# A nanobody against the TonB C-terminal domain

The target is a bacterial TonB C-terminal domain-containing protein.

Target sequence: MFDGRGGLNTLPQKLRQFLLDQPETTEDLHVVSVILKDGRVFEDVAISHCSLVAAVRGHPHVPFDAKDIAELRVTHRRWGFGQQAKPS

Starting nanobody, numbered sequentially along the chain: QVQLQESGGGLVQPGGSLRLSCAASGFTGEIILMYWVRQAPEKGLEWVSTITWSEGDTYYKDSVKGRFTVSRDNAKNTLYLQMNSLKPEDAAQYYCATLIFDGGIHLYRGQGTQVTVSS

The predicted pose of the binder on its target:
Amino acid sequence: MFDGRGGLNTLPQKLRQFLLDQPETTEDLHVVSVILKDGRVFEDVAISHCSLVAAVRGHPHVPFDAKDIAELRVTHRRWGFGQQAKPS
Amino acid sequence: QVQLQESGGGLVQPGGSLRLSCAASGFTGEIILMYWVRQAPEKGLEWVSTITWSEGDTYYKDSVKGRFTVSRDNAKNTLYLQMNSLKPEDAAQYYCATLIFDGGIHLYRGQGTQVTVSS
């Protein structure tokens, strides 16, 4: 989950609170659309434990900083969890 | 048919003020947020300010903080930008944009309104 800069990509408190009230897509995971403060949209984003931006479908690294997120929409759209980080 | 109609642009002197409006109509679903972008001649689009629709949280590009105020009227589906202390660097075509959720997320952008700051 590190992008090589030494920091975790974790949600601000407001967005974590939002997810705590939403049903999980699977154990400890929400699949969401992410809307950034500047209007960019990323679909099929996995959020772990209501906090960590874990994966974005089709991206080898998360292409945004969680601090730049303005809104989330929970979609529950699964895309083969672990395509980039398969459990073993 | 989604329509975004910007208005309020014009010519002002440095230090002057303008108020931009953008009325949204013809949509179904939920407005997630609305925002302003601008484009000066021979430059790319530059994000200016955003307001989230339900909660009214506001965000600004650093160079406009303290001078610009974004707001909305949920009943009228209208976005506003109060621009104070205008500088020549603020001269641009200003576009209103919205993200709407109706099972997917869709981006719409208006035709823009021109802001000119005479030196």

All structures and binding effects are computed rather than measured, and may be mistaken.

## The aromatic contacts with the target's loop

The thing to know about Tyr35Arg is that it greatly weakens the predicted interaction with the target. In the starting design, which serves as the template until a variant betters it, Tyr35 of CDR1 rests against Gly39 in a target loop. The variant has no reliable pose, but a flexible, charged arginine is plausibly a poor substitute for a ring covering glycine's exposed backbone.

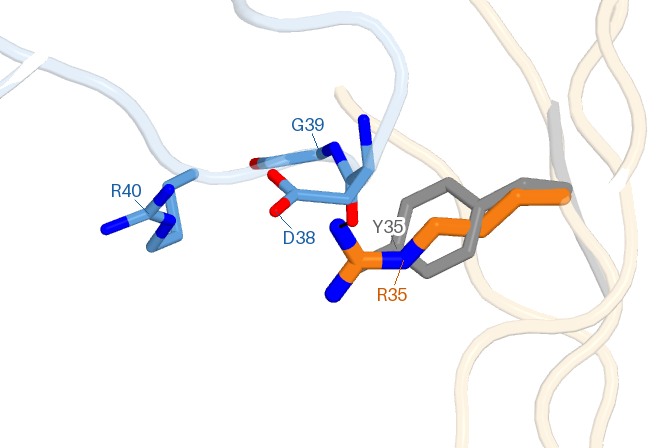
Tyr35Arg near target Asp38, Gly39 and Arg40, with the old side chain gray, the new one orange and target residues blue. Each close-up shows one of several predicted models, with close polar atoms joined by dashes; the text counts only contacts that most of the models share.

Per the model, Tyr59Lys probably impairs recognition of the target. Tyr59 of CDR2 lies against target Lys37 in the same loop. The new lysine cannot be placed with confidence; it may give up aromatic packing while bringing two positive charges together.

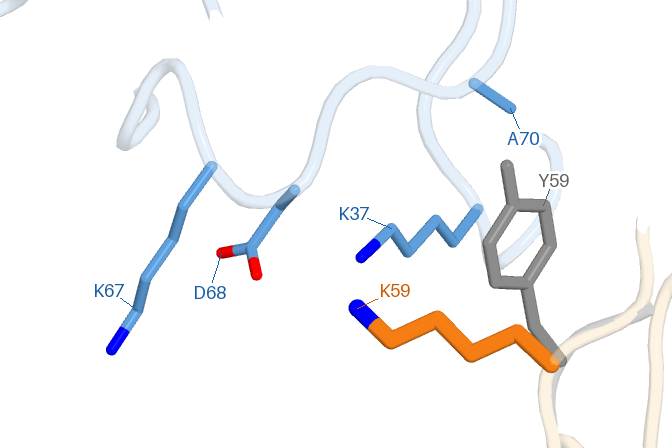
Tyr59Lys laid onto the template's pose, near target Lys37, Lys67, Asp68 and Ala70.

## The salt bridges and their neighbors

Asp57Leu appears to impair predicted binding severely. Asp57 of CDR2 forms a salt bridge with Lys14 on a target helix. The variant's pose is uncertain, but leucine has no charge to offer, which suggests that this pairing matters.

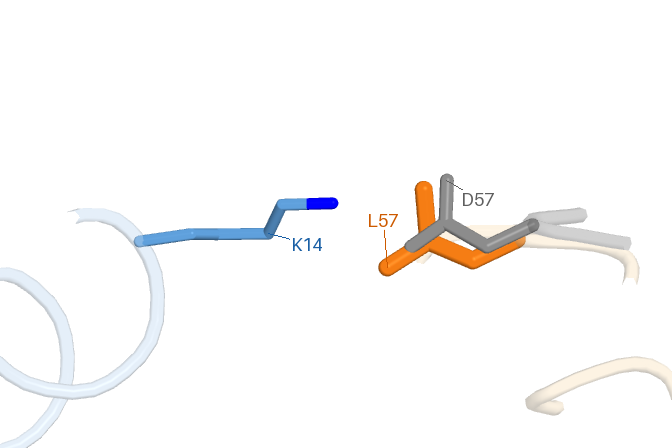
Asp57Leu beside target Lys14.

Glu30Asn weakens the modelled interaction. Glu30 of CDR1 pairs with Arg73 on a target strand. No dependable structure emerges for the variant, though a shorter, neutral amide could not keep that salt bridge.

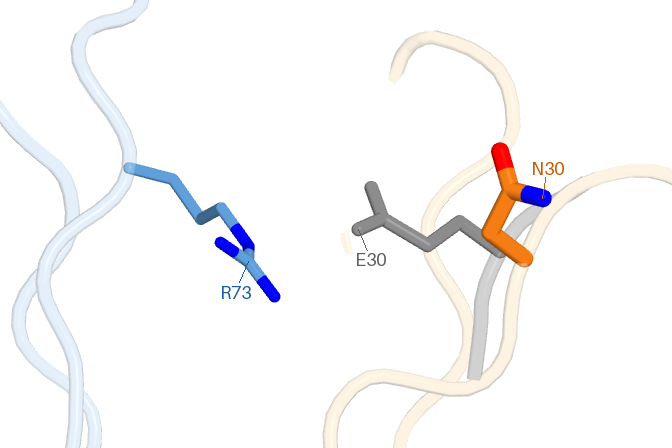
Glu30Asn beside target Arg73.

Per the model, Glu30Trp/Leu33Thr/Tyr35Thr probably impairs recognition. In the template, these CDR1 residues supply the salt bridge to target Arg73 and the packing against target Ile35 and Gly39, respectively. The trial removes a charge and shrinks two side chains at once, and with the pose unresolved, the loss cannot be divided among them.

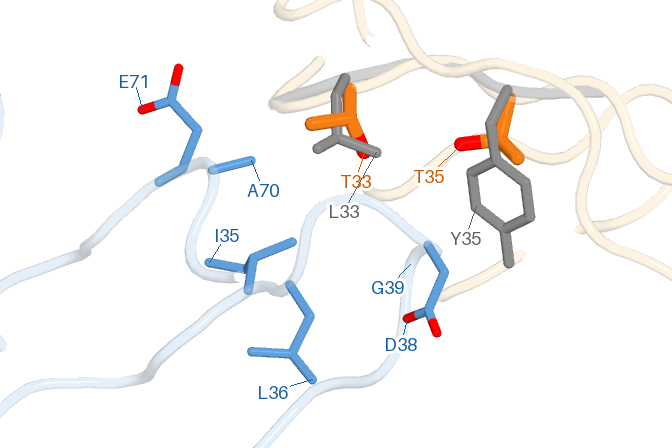
Leu33Thr/Tyr35Thr laid onto the template's pose, with target residues including Ile35 and Gly39.

Ile32Asp appears, in the computation, to impair binding. Ile32 of CDR1 lies across target strand residues Ile35, Glu71 and Arg73. Aspartate's contacts are unknown, but it presumably sacrifices nonpolar packing and may be repelled by target Glu71.

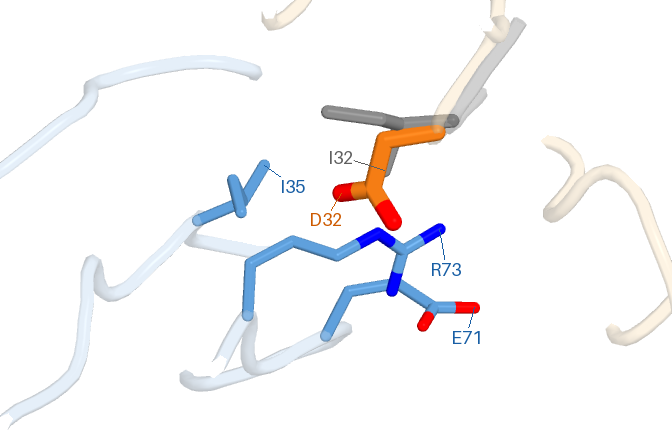
Ile32Asp laid onto the template's pose, near target Ile35, Glu71 and Arg73.

The thing to know about Glu55Asp is that it strengthens the predicted interaction. Both acids at this CDR2 position touch target Lys14 and form a salt bridge with it, so the contacts do not explain the gain. The shorter side chain may lose less freedom on pairing. Asp55 enters the template.

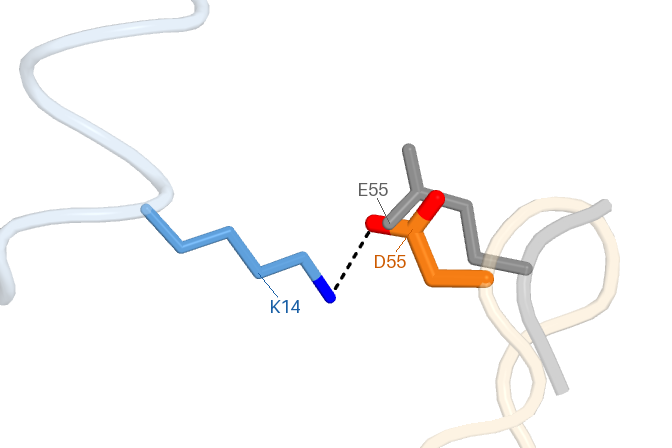
Glu55Asp beside target Lys14.

## The strand face and its charged rim

Per the model, Thr52Phe/Phe101Asp/Ile105Arg probably impairs recognition, and by a wide margin. In the template, Thr52 of CDR2 meets target Glu71, while in CDR3 Phe101 leans on target Arg73 and Ile105 covers target Ser33, Ile35 and Val41. The variant has no trustworthy pose. Added bulk at the first site or charge at either of the others could be responsible.

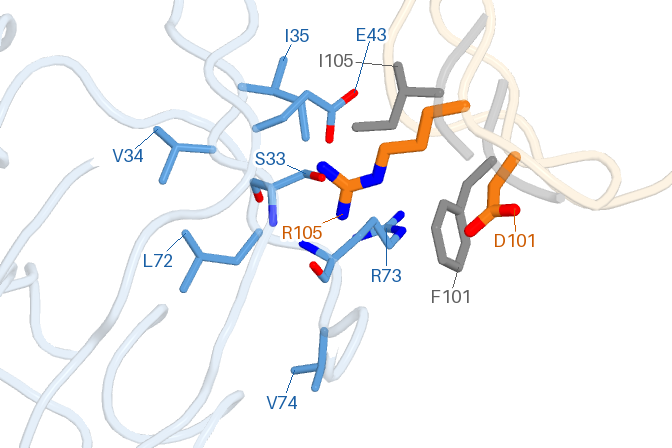
Phe101Asp/Ile105Arg laid onto the template's pose, with target residues including Ser33, Ile35 and Arg73.

Ile105Glu appears to impair predicted binding sharply. Here only the CDR3 isoleucine over target Ser33, Ile35 and Val41 changes. Although the new contacts are uncertain, a carboxylate would likely be costly to bury on this largely nonpolar patch.

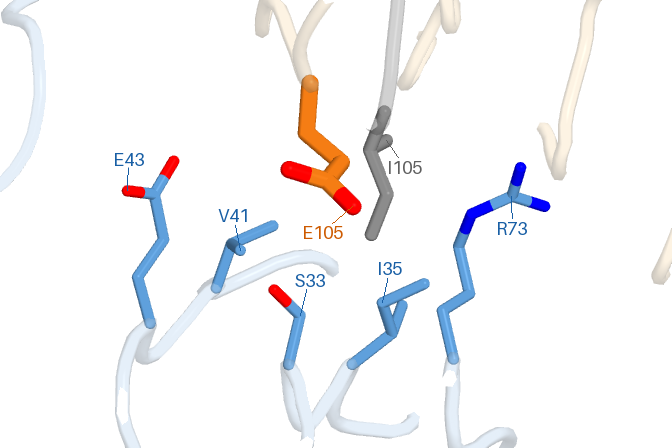
Ile105Glu near target Ser33, Ile35, Val41, Glu43 and Arg73.

Ile32His greatly weakens the computed interaction. The isoleucine's contacts with target Ile35, Glu71 and Arg73 give way to no well-defined arrangement. Taken with the aspartate trial, this suggests that the site prefers an aliphatic side chain to a polar one, whether acid or ring.

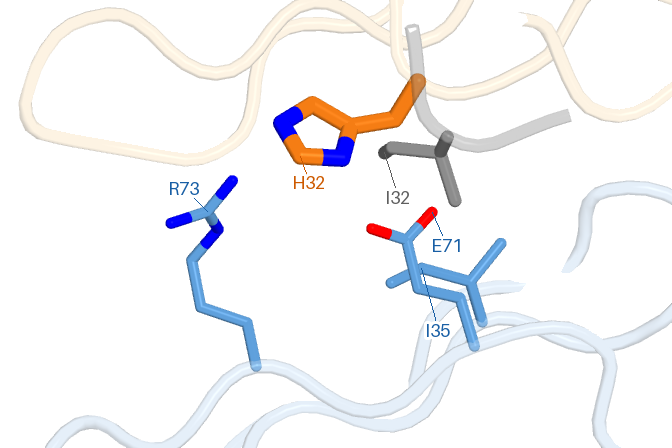
Ile32His near target Ile35, Glu71 and Arg73.

Per the model, Glu30Gly/Thr52Ser/Asp55Gly probably impairs recognition severely. The glycines remove salt bridges to target Arg73 and Lys14, and serine trims a methyl group from the residue touching target Glu71. The variant cannot be placed reliably; lost charge pairing and looser loops are both plausible causes, and neither is isolated.

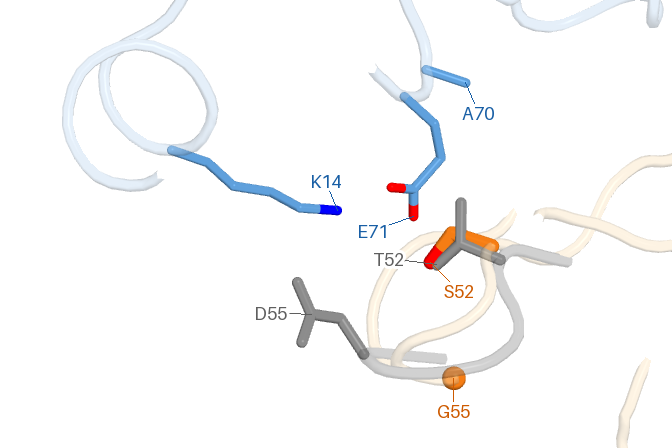
Thr52Ser/Asp55Gly laid onto the template's pose, near target Lys14, Ala70 and Glu71.

## The backbone of the target's loop

Tyr35Phe appears to improve predicted binding. Phenylalanine rests on target Gly39 just as tyrosine does, so the ring seems sufficient. The unchanged contact does not account for the gain, though dropping the hydroxyl may lower the cost of excluding water. Phe35 joins Asp55 in the template.

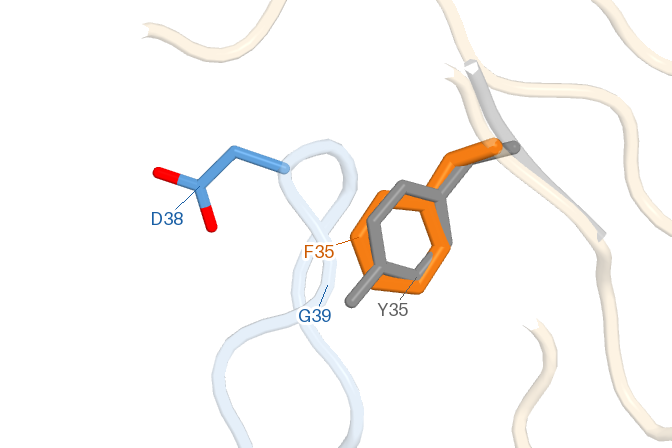
Tyr35Phe beside target Asp38 and Gly39.

The thing to know about Glu30Gln/Phe35Asn/Asp55Pro is that it greatly weakens the modelled interaction. It removes the ring over target Gly39 along with acids paired to target Arg73 and Lys14, and proline may also distort CDR2. No convincing pose remains, and no single mutation can be blamed.

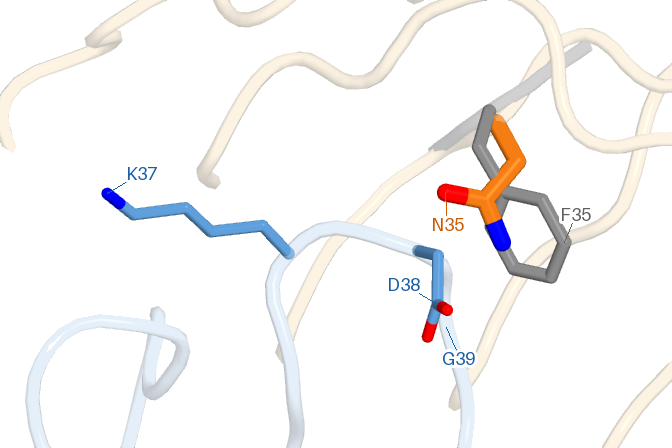
Phe35Asn laid onto the template's pose, near target Lys37, Asp38 and Gly39.

Per the model, Thr50Lys probably impairs recognition greatly. Thr50 of CDR2 makes a hydrogen bond to the backbone of target Lys37. The variant adopts a different pose, in which its Lys50 touches target Leu8. A reasonable inference is that the long, charged side chain does not fit where threonine meets the loop.

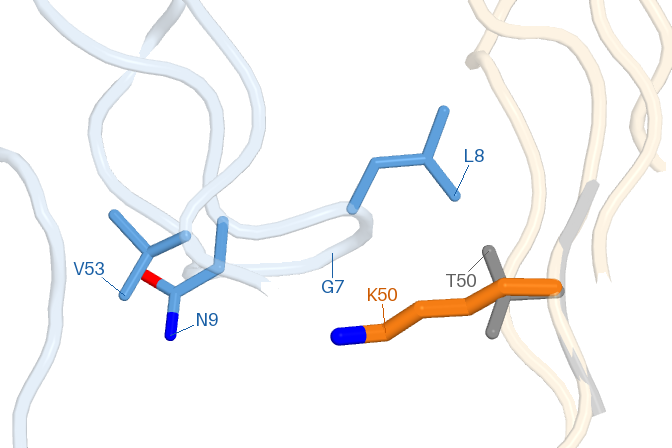
Thr50Lys with the template laid onto the new pose, near target Gly7, Leu8, Asn9 and Val53.

Leu107Gln appears to have essentially no effect on predicted binding. Leu107 of CDR3 has no consistent partner on the target, and glutamine only grazes target Gly39, apparently too lightly to matter. The template keeps leucine.

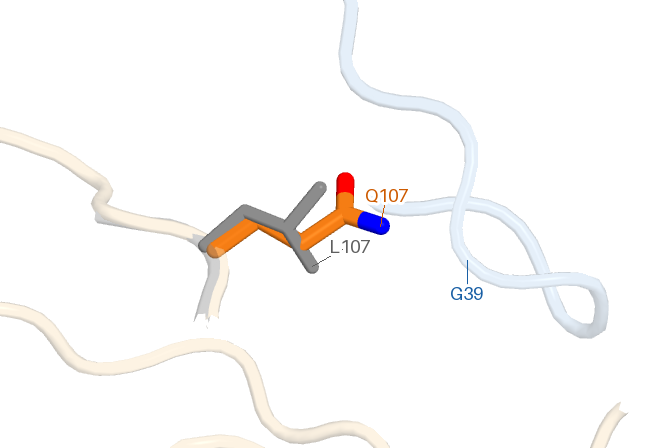
Leu107Gln beside target Gly39.

## The patch around target Ile35 and Val41

Ile105Val strengthens the predicted interaction. Valine keeps the CDR3 contacts with target Ile35 and Val41 and, in this structure, loses the one with target Ser33. No new contact explains the gain, but a smaller branched side chain may sit more comfortably while preserving the nonpolar character that glutamate lacks. Val105 is carried forward.

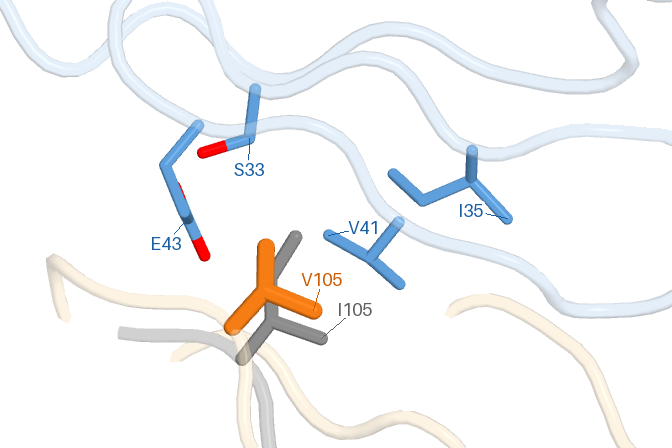
Ile105Val near target Ser33, Ile35, Val41 and Glu43.

Per the model, Leu99Thr probably leaves recognition intact. Leu99 of CDR3 presses against target Ile35, Gly39 and Val41, which the shorter threonine merely brushes. Meanwhile the binder's Val105 gains a contact with target Arg73, perhaps offsetting the loss. The template is unchanged.

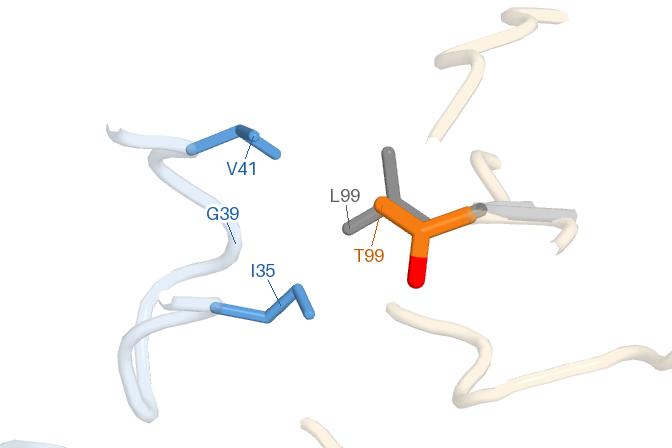
Leu99Thr near target Ile35, Gly39 and Val41.

Ile32Tyr appears to impair computed binding severely. Tyrosine finds no secure placement in the site between target Ile35, Glu71 and Arg73, and may be too bulky for it. Aspartate, histidine and tyrosine all fall short, which suggests that both the shape and the nonpolarity of isoleucine count.

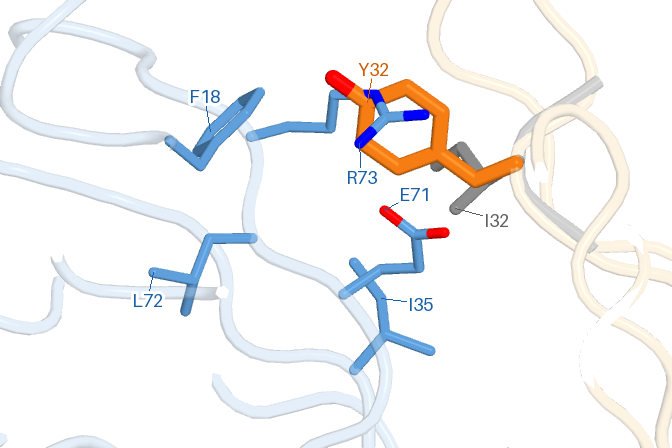
Ile32Tyr laid onto the template's pose, with target residues including Ile35, Glu71 and Arg73.

The thing to know about Leu99Thr/His106Lys/Leu107Gln is that it strengthens the predicted interaction, and all three CDR3 mutations are kept. Thr99 retains leucine's contact with target Ile35 but gives up target Gly39 and Val41. Gln107 takes over both partners, making a hydrogen bond to the backbone of Gly39 and lying against Val41, whereas Leu107 has no lasting contact. Neither histidine nor lysine at binder position 106 engages the target consistently.

Leu99Thr and Leu107Gln are each about neutral alone, the latter on a template that still has Ile105. The smaller residue at 99 may make room for the glutamine, but His106Lys is never tested separately, so the credit belongs to the combination.

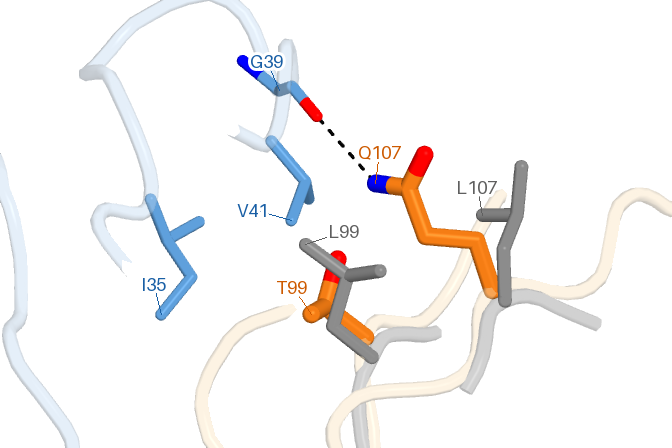
Leu99Thr/Leu107Gln near target Ile35, Gly39 and Val41.

## The whole interface

The best design is Tyr35Phe/Glu55Asp/Leu99Thr/Ile105Val/His106Lys/Leu107Gln. It is predicted to bind far better than the starting nanobody, and its interface is modelled with confidence.

Final sequence: QVQLQESGGGLVQPGGSLRLSCAASGFTGEIILMFWVRQAPEKGLEWVSTITWSDGDTYYKDSVKGRFTVSRDNAKNTLYLQMNSLKPEDAAQYYCATTIFDGGVKQYRGQGTQVTVSS

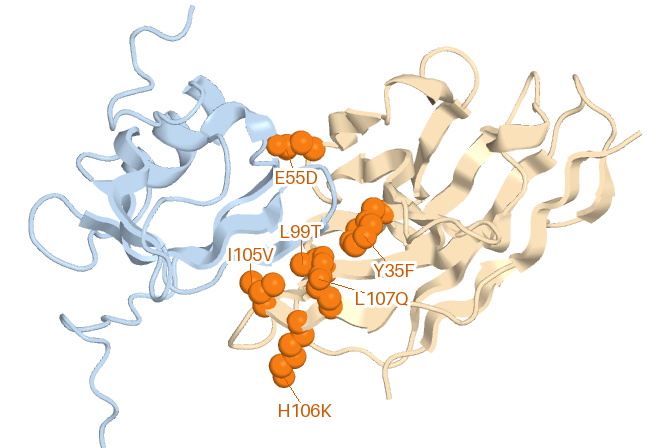
The final complex, with the target pale blue, the binder pale orange and side chains that differ from the start as orange spheres.

The predictions favor a binder that covers target Ile35 and Val41 with compact, nonpolar side chains, particularly Ile32 and Val105, with Leu33 and Thr99 alongside. Around this patch they favor acids: the binder's Glu30 for target Arg73, and its Asp55 and Asp57 for target Lys14, with aspartate preferred to glutamate at 55.

At the target's loop they favor rings and neutral hydrogen-bonding groups. The binder's Phe35 and Tyr59 rest on target Gly39 and Lys37, while its Gln107 and Thr50 bond to the backbones of those same residues. Gln107 is favored only in company with Thr99 and Lys106. Framework Trp47 also holds this loop, though it is never varied, and the binder's Thr52 and Phe101 make strand contacts that are never tested singly.

The predictions disfavor removing the acids, putting charge or polar rings on the nonpolar patch, and introducing long, positive side chains at binder positions 35, 50 or 59.